User: Here are two sequences, numbered in order from the first residue.
The target, exodeoxyribonuclease 7 small subunit from Ahniella: MSHTEPLAPQAFESALRELEQLVQQLQAGQMPLQESLQAFERGIGLYRQCQGLLEQAELKIRQIQEHDLNAGPTASPDAS
The starting binder, a 72-residue minibinder: MKEDIKFINRQLKEAFALFKSGKPGSPDAKRPFKPVILLFREVLKQLKKENPEEAEEVEEEAEEIIEKFFKQ

Predicted structure:
Amino acid sequence: MSHTEPLAPQAFESALRELEQLVQQLQAGQMPLQESLQAFERGIGLYRQCQGLLEQAELKIRQIQEHDLNAGPTASPDAS
Amino acid sequence: MKEDIKFINRQLKEAFALFKSGKPGSPDAKRPFKPVILLFREVLKQLKKENPEEAEEVEEEAEEIIEKFFKQ
């Protein structure tokens, strides 16, 4: 069963958890340099995911606020 | 190898530049950065064992970026 894609909080926490797991793997000290480089590359990808999720959520909130405030003449619906 | 080190340095610079351009107004934006620093330190430890001179170059550039990040 595919999981429903939650908004930023759960996706952000999941990416952060994976990032922390990579740190634990490297700290175990059994990875050669090439595997450590691959783990670092993956960690940077997860970091970019976290930033993108936060930016996307912020933009969505701004769009909703601008649309509601500017979309209609909310000053007088009765002024027909 | 030199190419591996250049790739690490370039990826680190791009990742930190991306975070810097996003402007950290939110505490959530800073939370994933600490694990990235820890990953980098572990890679640096392995690099120091195999190529200490090249590790020193990477360390100098990374410290500049990390200092600028914490000043924000």
Where do they meet?

Reply: On a largely greasy face of two target helices. One offers F12, L16, L19, V23 and L26; the other offers L37, F40, I44, Y47 and R48, with L33 at its start and M31 and P32 in the loop before it. The binder answers with two helices of its own. Its helix 1 runs along L37, F40, Y47 and R48, while its helix 2 spans from F12 to L33. The structures here are computer models, and binding is judged from those models and scores of their interfaces, not from measurements.

User: Start in the middle of binder helix 2. L39 packs on target L22, V23, L26 and F40, V43 on S36 and F40, and L47 on L33. Take L39->F/V43->F/L47->Y against the working design: which is predicted to bind more strongly?

Reply: The working design, by a wide margin in the predictions, so it stays. The variant's modelled complex is too unsettled to read new contacts from. Three larger aromatic side chains may be too bulky for this packed strip, but the mutations came together and can't be blamed separately.

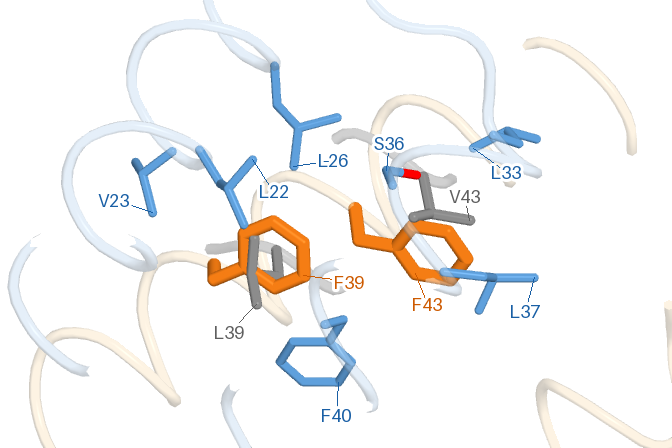
Close-up of L39->F and V43->F, with the old side chains gray, the new ones orange and target residues including L26, S36 and F40 blue. Here and below, any dashes link polar atoms that lie close in one sampled model; some don't hold up in repeat predictions, and the text doesn't count them.

User: Now binder helix 1. L18 only grazes target R48 and Q51. Does L18->I tend to improve or spoil predicted binding?

Reply: Neither; the prediction is about level, and the working design is kept. I18 rests more firmly on R48, while nearby F19 loses its contact with Q51. The two side chains are similar in size and equally nonpolar, which probably explains the small effect.

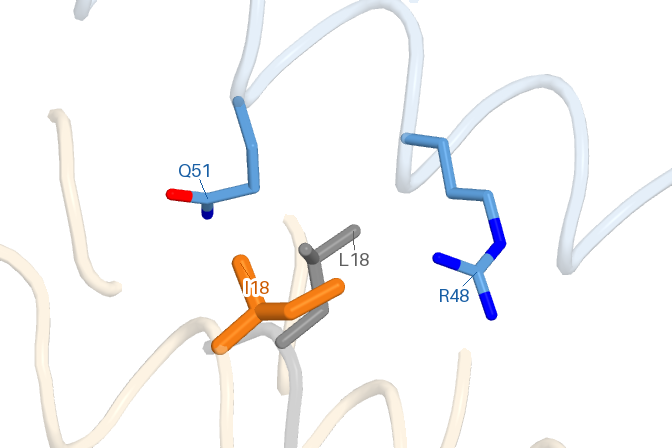
Close-up of L18->I beside target R48 and Q51.

User: V36, on binder helix 2, packs on target L19 and Y47. What would you expect from V36->M?

Reply: Expect roughly unchanged binding, according to the models; the working design doesn't change. M36 gives up L19 but reaches F40, G43 and I44 while keeping Y47. The longer side chain stays nonpolar, so it likely trades one greasy contact for others without a clear net gain.

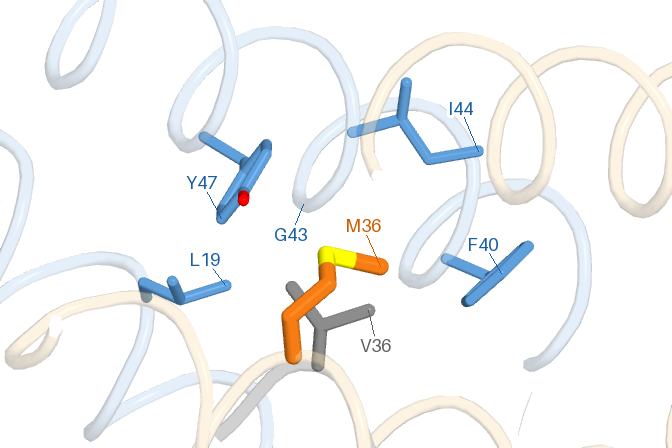
Close-up of V36->M with target L19, F40, G43, I44 and Y47.

User: Further along the same helix, Q46 packs on target L33. Does Q46->A cost anything in predicted binding?

Reply: No clear cost; predicted binding holds about even, and the working design remains. A46 still touches L33, though F19 loses Q51 at a distance. Q46 makes no hydrogen bond to the target in this design, so trimming its polar end probably gives up little.

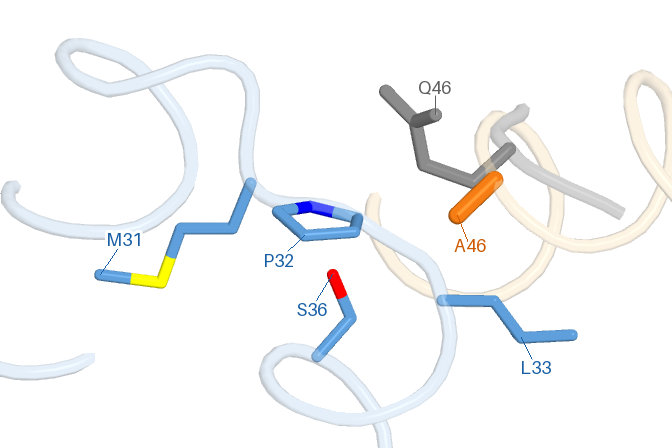
Close-up of Q46->A with target M31, P32, L33 and S36.

User: Next, L12->V/L18->M/L39->T. L12 packs on target F40, L18 grazes R48 and Q51, and L39 sits among L22, V23, L26 and F40. Stronger or weaker?

Reply: Weaker, and by a lot, in the predictions; the variant is dropped. No dependable arrangement emerges, so its contacts can't be compared. T39 would put a smaller, more polar side chain among greasy residues, which may hurt, but the other two mutations could share the blame.

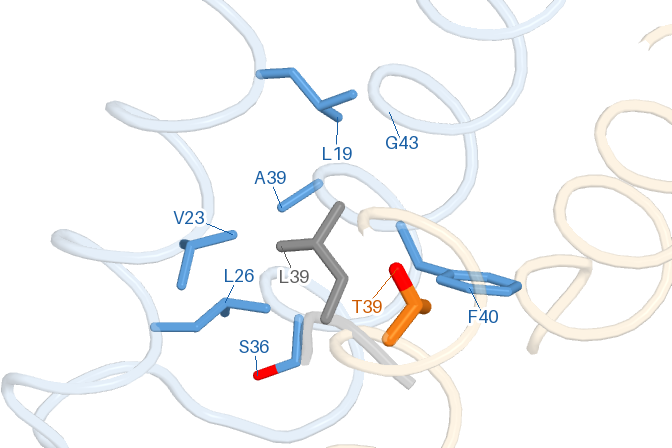
Close-up of L39->T, laid onto the earlier design's pose, with target V23, L26 and F40 among the residues drawn.

User: Then L39->I alone, at that same spot facing L22, V23, L26 and F40. Which is predicted to bind more strongly, this or the working design?

Reply: Neither; they look equivalent, so the working design stays. I39 keeps all four contacts, although F19 loses Q51 and V36 loses L19. The new side chain is as greasy as the old and much the same size, a likely reason for the tie.

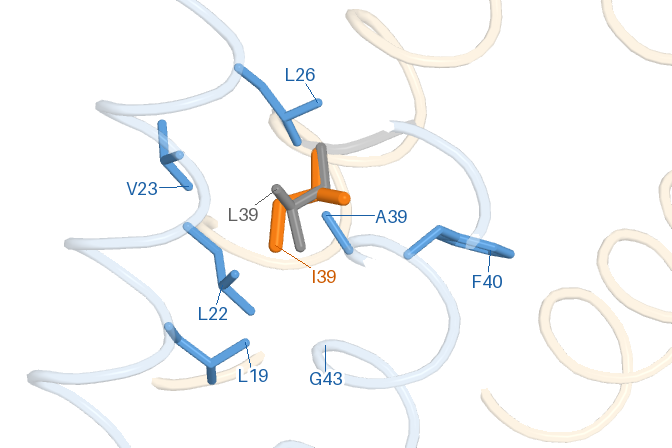
Close-up of L39->I with target L22, V23, L26 and F40 among the residues drawn.

User: What about Q11->D/E42->K/V43->A? On helix 1, Q11 packs on target I44. On helix 2, E42 packs on L26 and Q27, and V43 on S36 and F40. Does the set improve or spoil predicted binding?

Reply: It tends to spoil it, severely in the predictions, and isn't carried forward. The modelled pose is too uncertain to give new contacts. The set places charges near I44 and L26 and shrinks a nonpolar side chain near F40; any of these might hurt, and nothing here separates them.

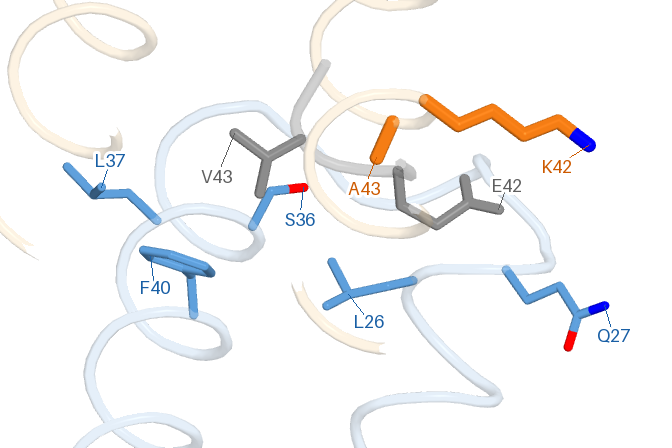
Close-up of V43->A and E42->K with target L26, Q27, S36, L37 and F40.

User: Now Q11->K/F19->V/G22->K, all on helix 1. Q11 touches target I44, F19 packs on Y47 and Q51, and G22 has no steady contact. What would you expect?

Reply: Roughly unchanged binding, by the predictions, so the working design is kept. K11 finds no steady partner, and V19 keeps Y47 but not Q51. K22 forms a salt bridge with target E55, and A29's backbone hydrogen-bonds to Q51, but E14 loses its salt bridge with R48. These gains and losses may roughly cancel.

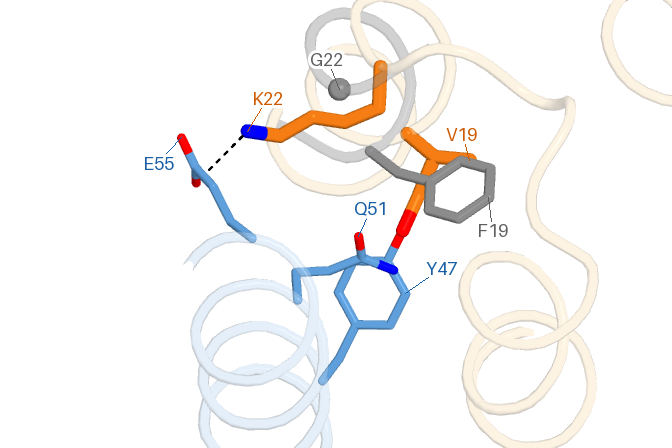
Close-up of F19->V and G22->K with target Y47, Q51 and E55.

User: Does I8->L/L18->I/L39->E cost us anything? I8 packs on target L37 and F40, L18 grazes R48 and Q51, and L39 has its four greasy neighbors.

Reply: Yes, a great deal of predicted binding is lost, and the variant is rejected. Its pose isn't settled enough to list contacts. A negative charge at position 39, facing L22, V23, L26 and F40, is the likeliest problem, since L18->I alone is about neutral, but I8->L isn't tested apart from it.

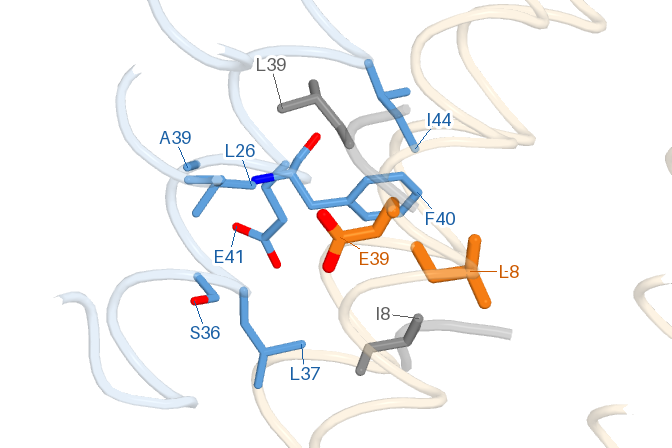
Close-up of L39->E and I8->L, laid onto the earlier design's pose, with target L26, L37 and F40 among the residues drawn.

User: Try S21->A/K23->N/L39->M. S21, late in helix 1, and K23, in the loop, have no steady target contact; L39 still packs on L22, V23, L26 and F40. Stronger or weaker?

Reply: Stronger, in the predictions, so this becomes the working design. M39 keeps V23, L26 and F40, swaps L22 for L19 and adds G43. A21 still touches nothing steadily, and N23 comes only marginally near E58. L18 now packs on Y47, and F19's backbone hydrogen-bonds to Y47, while F19 loses Q51 and V36 loses L19. A long, nonpolar M39 plausibly suits this greasy patch, but the three mutations aren't separated.

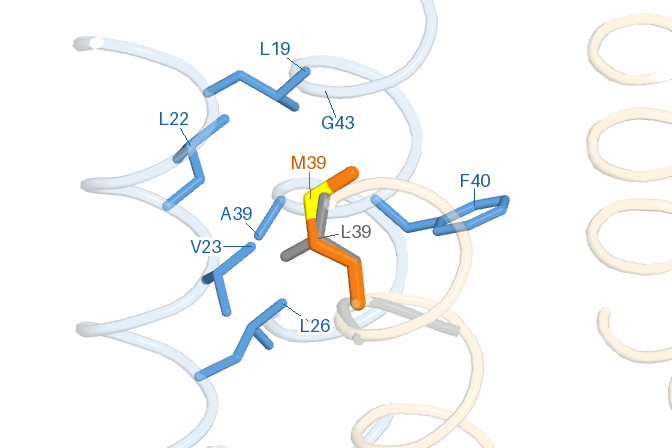
Close-up of L39->M with target L19, V23, L26, F40 and G43 among the residues drawn.

User: On that new base, I8->V/A15->S/E50->Y. I8 packs on target L37 and F40; A15 packs on Y47 and its backbone hydrogen-bonds to it; E50, late in helix 2, packs on L33. Which is predicted to bind more strongly?

Reply: The working design; the variant is predicted to be plainly weaker and goes no further. V8 keeps F40 but loses L37, S15 keeps both interactions with Y47, and Y50 still meets L33. Q46 gains a hydrogen bond to S36, while L18 loses Q51. The smaller V8 may give up some greasy contact, but the contacts don't settle the cause.

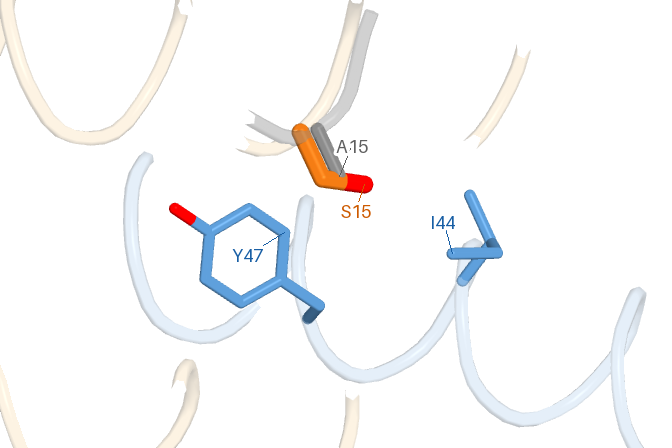
Close-up of A15->S with target I44 and Y47.

User: L38, on helix 2, packs on target V23. Does L38->F improve or spoil predicted binding?

Reply: It tends to spoil it: a plain predicted loss, and L38 stays. F38 still packs on V23, so the contacts don't explain the result. The larger ring may simply fit less comfortably, though that is only an inference.

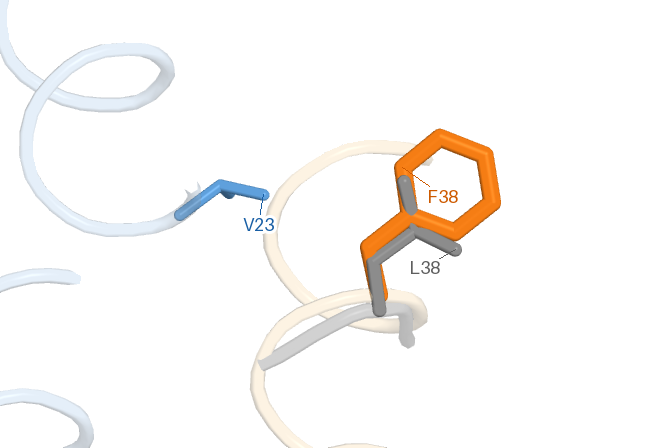
Close-up of L38->F beside target V23.

User: What would you expect from I8->M/A15->K/V36->T? I8 packs on target L37 and F40, A15 sits against Y47 with its backbone hydrogen bond, and V36 packs on Y47.

Reply: Much weaker predicted binding, so the working design is unchanged. M8 keeps L37 and F40. K15 still packs on Y47 but loses the backbone hydrogen bond and brings its positive charge near R48, while T36 makes only light contact. The pose also shifts, and L18 and F19 lose their links to Y47. Repulsion between K15 and R48 is a plausible contributor, not an isolated cause.

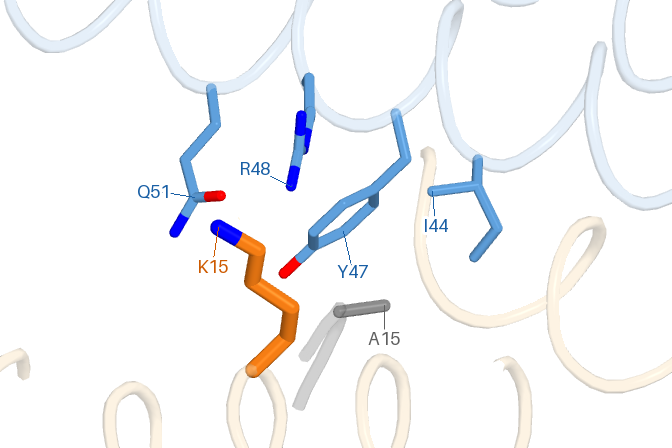
Close-up of A15->K with target I44, Y47, R48 and Q51.

User: P35, in helix 2, packs on target L19. Does P35->A cost us anything?

Reply: No, it gains predicted binding, and A35 joins the working design. A35 still packs on L19. Nearby, P32 picks up L16 and V36 picks up I44, although L18 loses Q51 and R31 loses its salt bridge with E13. The smaller side chain may let its neighbors pack better; as a single mutation, it does own this predicted gain.

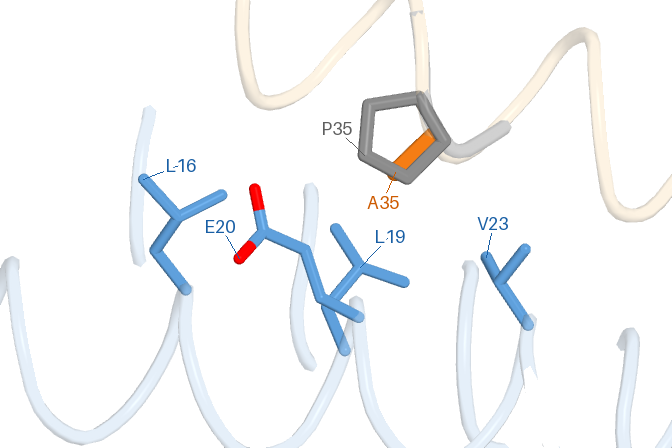
Close-up of P35->A with target L16, L19, E20 and V23.

User: And I8->V alone, now that I8 packs on target F40 only? Stronger or weaker?

Reply: Neither; about equal in the predictions, so I8 is retained. V8 keeps the F40 contact. Both side chains are nonpolar, and the slightly smaller one is apparently enough here.

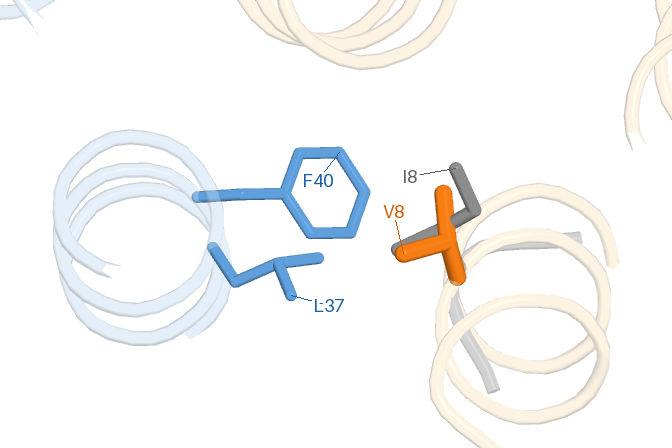
Close-up of I8->V with target L37 and F40.

User: Take E14->A/F33->I/V43->I. E14 has a salt bridge with target R48, F33 packs on Y47, and V43 on S36 and F40. Which is predicted to bind more strongly?

Reply: The working design, by far, so none of these is adopted. A14 merely brushes R48, I33 keeps Y47, and I43 adds L37 to its old contacts. L18 gains R48 and Q46 a hydrogen bond to S36, but Q11 loses its hydrogen bond to R48. Losing E14's charge opposite R48 may matter, though the mutations came as a group.

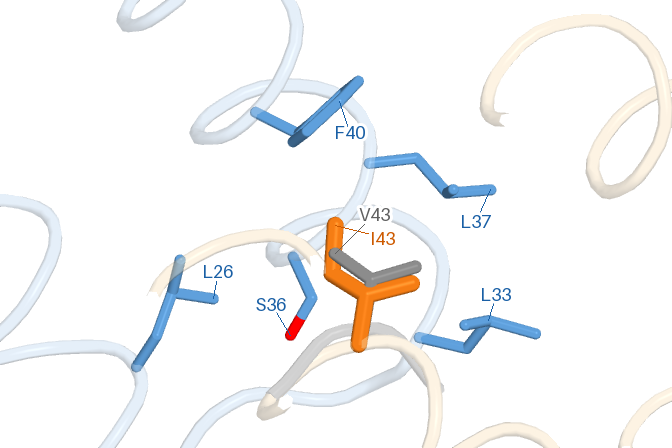
Close-up of V43->I with target L26, L33, S36, L37 and F40.

User: Does F19->V/Q46->A/E50->K improve or spoil predicted binding? F19's backbone hydrogen-bonds to target Y47, while Q46 and E50 both pack on L33.

Reply: It tends to spoil it, with a large predicted loss, and the working design stands. V19 packs on Y47 without the backbone hydrogen bond; A46 and K50 still touch L33. L18 gains R48, but I8 loses F40, Q11 its hydrogen bond to R48 and A15 its backbone hydrogen bond to Y47. Those losses likely contribute, but can't be pinned on one mutation.

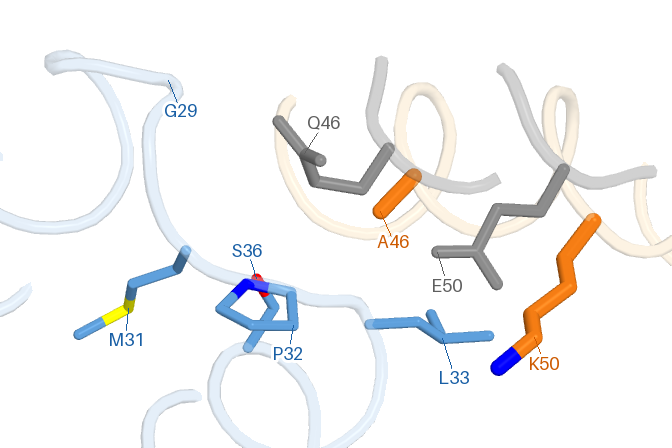
Close-up of Q46->A and E50->K with target M31, L33 and S36 among the residues drawn.

User: What would you expect from F19->M/P32->W/A35->D? F19 has its backbone link to target Y47, P32 packs on F12, L16, Y47 and C50, and A35 packs on L19.

Reply: Far weaker predicted binding; the variant is set aside. The model offers no trustworthy pose, hence no new contacts. A much larger W32 and a charged D35 beside greasy L19 both look unfavorable, but their shares are unknown.

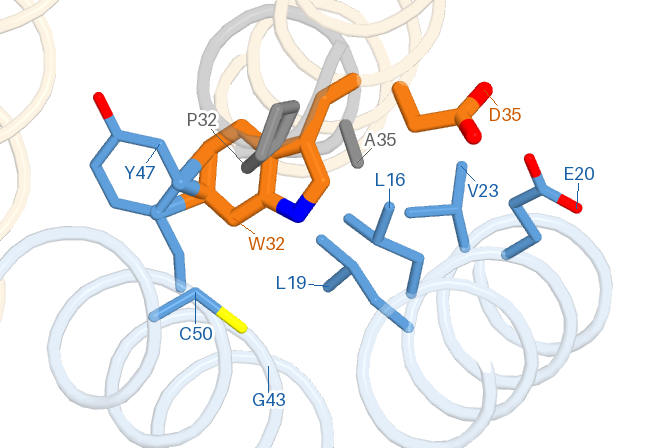
Close-up of P32->W and A35->D with target L16, L19, Y47 and C50 among the residues drawn.

User: Now A15->S/E42->A/E50->Y. A15 packs on target Y47 and has its backbone hydrogen bond, E42 packs on L26 and Q27, and E50 on L33. Does this cost us anything?

Reply: No, it gains predicted binding and becomes the working design. S15 keeps both Y47 interactions, A42 keeps L26 but drops Q27, and Y50 stays on L33. F7 gains F40, V43 gains L26, and Q46 hydrogen-bonds to the backbone of M31, while the binder's F40 loses the target's F40. Removing a charge beside L26 may help, but the credit belongs to the set.

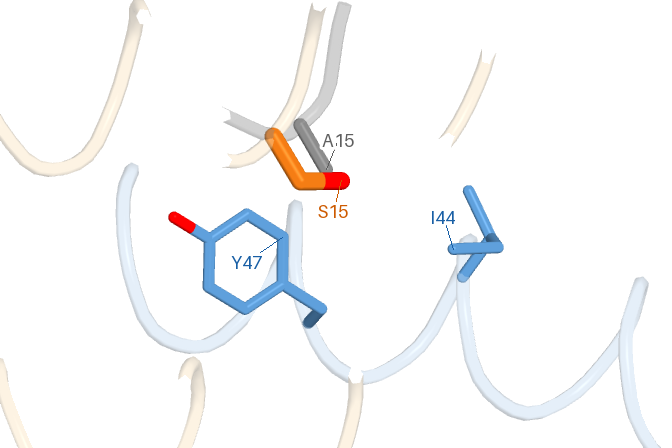
Close-up of A15->S with target I44 and Y47.

User: Which design is best overall, and what does this target want?

Reply: The last working design is best, predicted to bind far more strongly than the start.
The best design: MKEDIKFINRQLKESFALFKAGNPGSPDAKRPFKAVILMFRAVLKQLKKYNPEEAEEVEEEAEEIIEKFFKQ

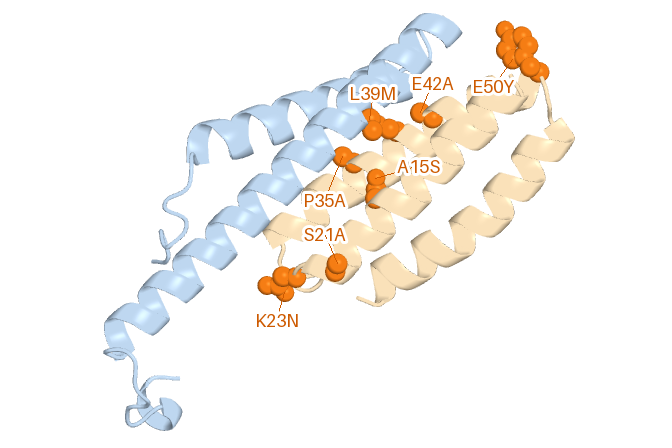
The whole final complex, target pale blue and binder pale orange, with side chains that differ from the start as orange spheres.

The predictions favor a greasy helix 2. Position 39 wants a sizeable nonpolar side chain: L and I are about equal, and M is in a winning set; F, T and E appear only in losing sets. Keep V43, since F, A and I all fall in losing sets, though never alone. Keep L38, because F alone is worse. A35 beats P35 on its own. V or M serves at 36, and P32 fits among F12, L16, Y47 and C50.

Near L26 and L33, A42 and Y50 belong to the last winning set, but Y50 also appears in a losing one. Q46 can bond to S36 and the M31 backbone, yet A46 was neutral alone in the starting design.

On helix 1, a nonpolar residue at 8 suits F40, with I and V equal. Position 15 should stay small beside Y47, and E14 can pair with R48, though one set lost that pairing at no net cost. Avoid adding positive charge near R48, or charges against the L19, V23, L26 and F40 patch. Where mutations came together, treat these as leanings, not rules.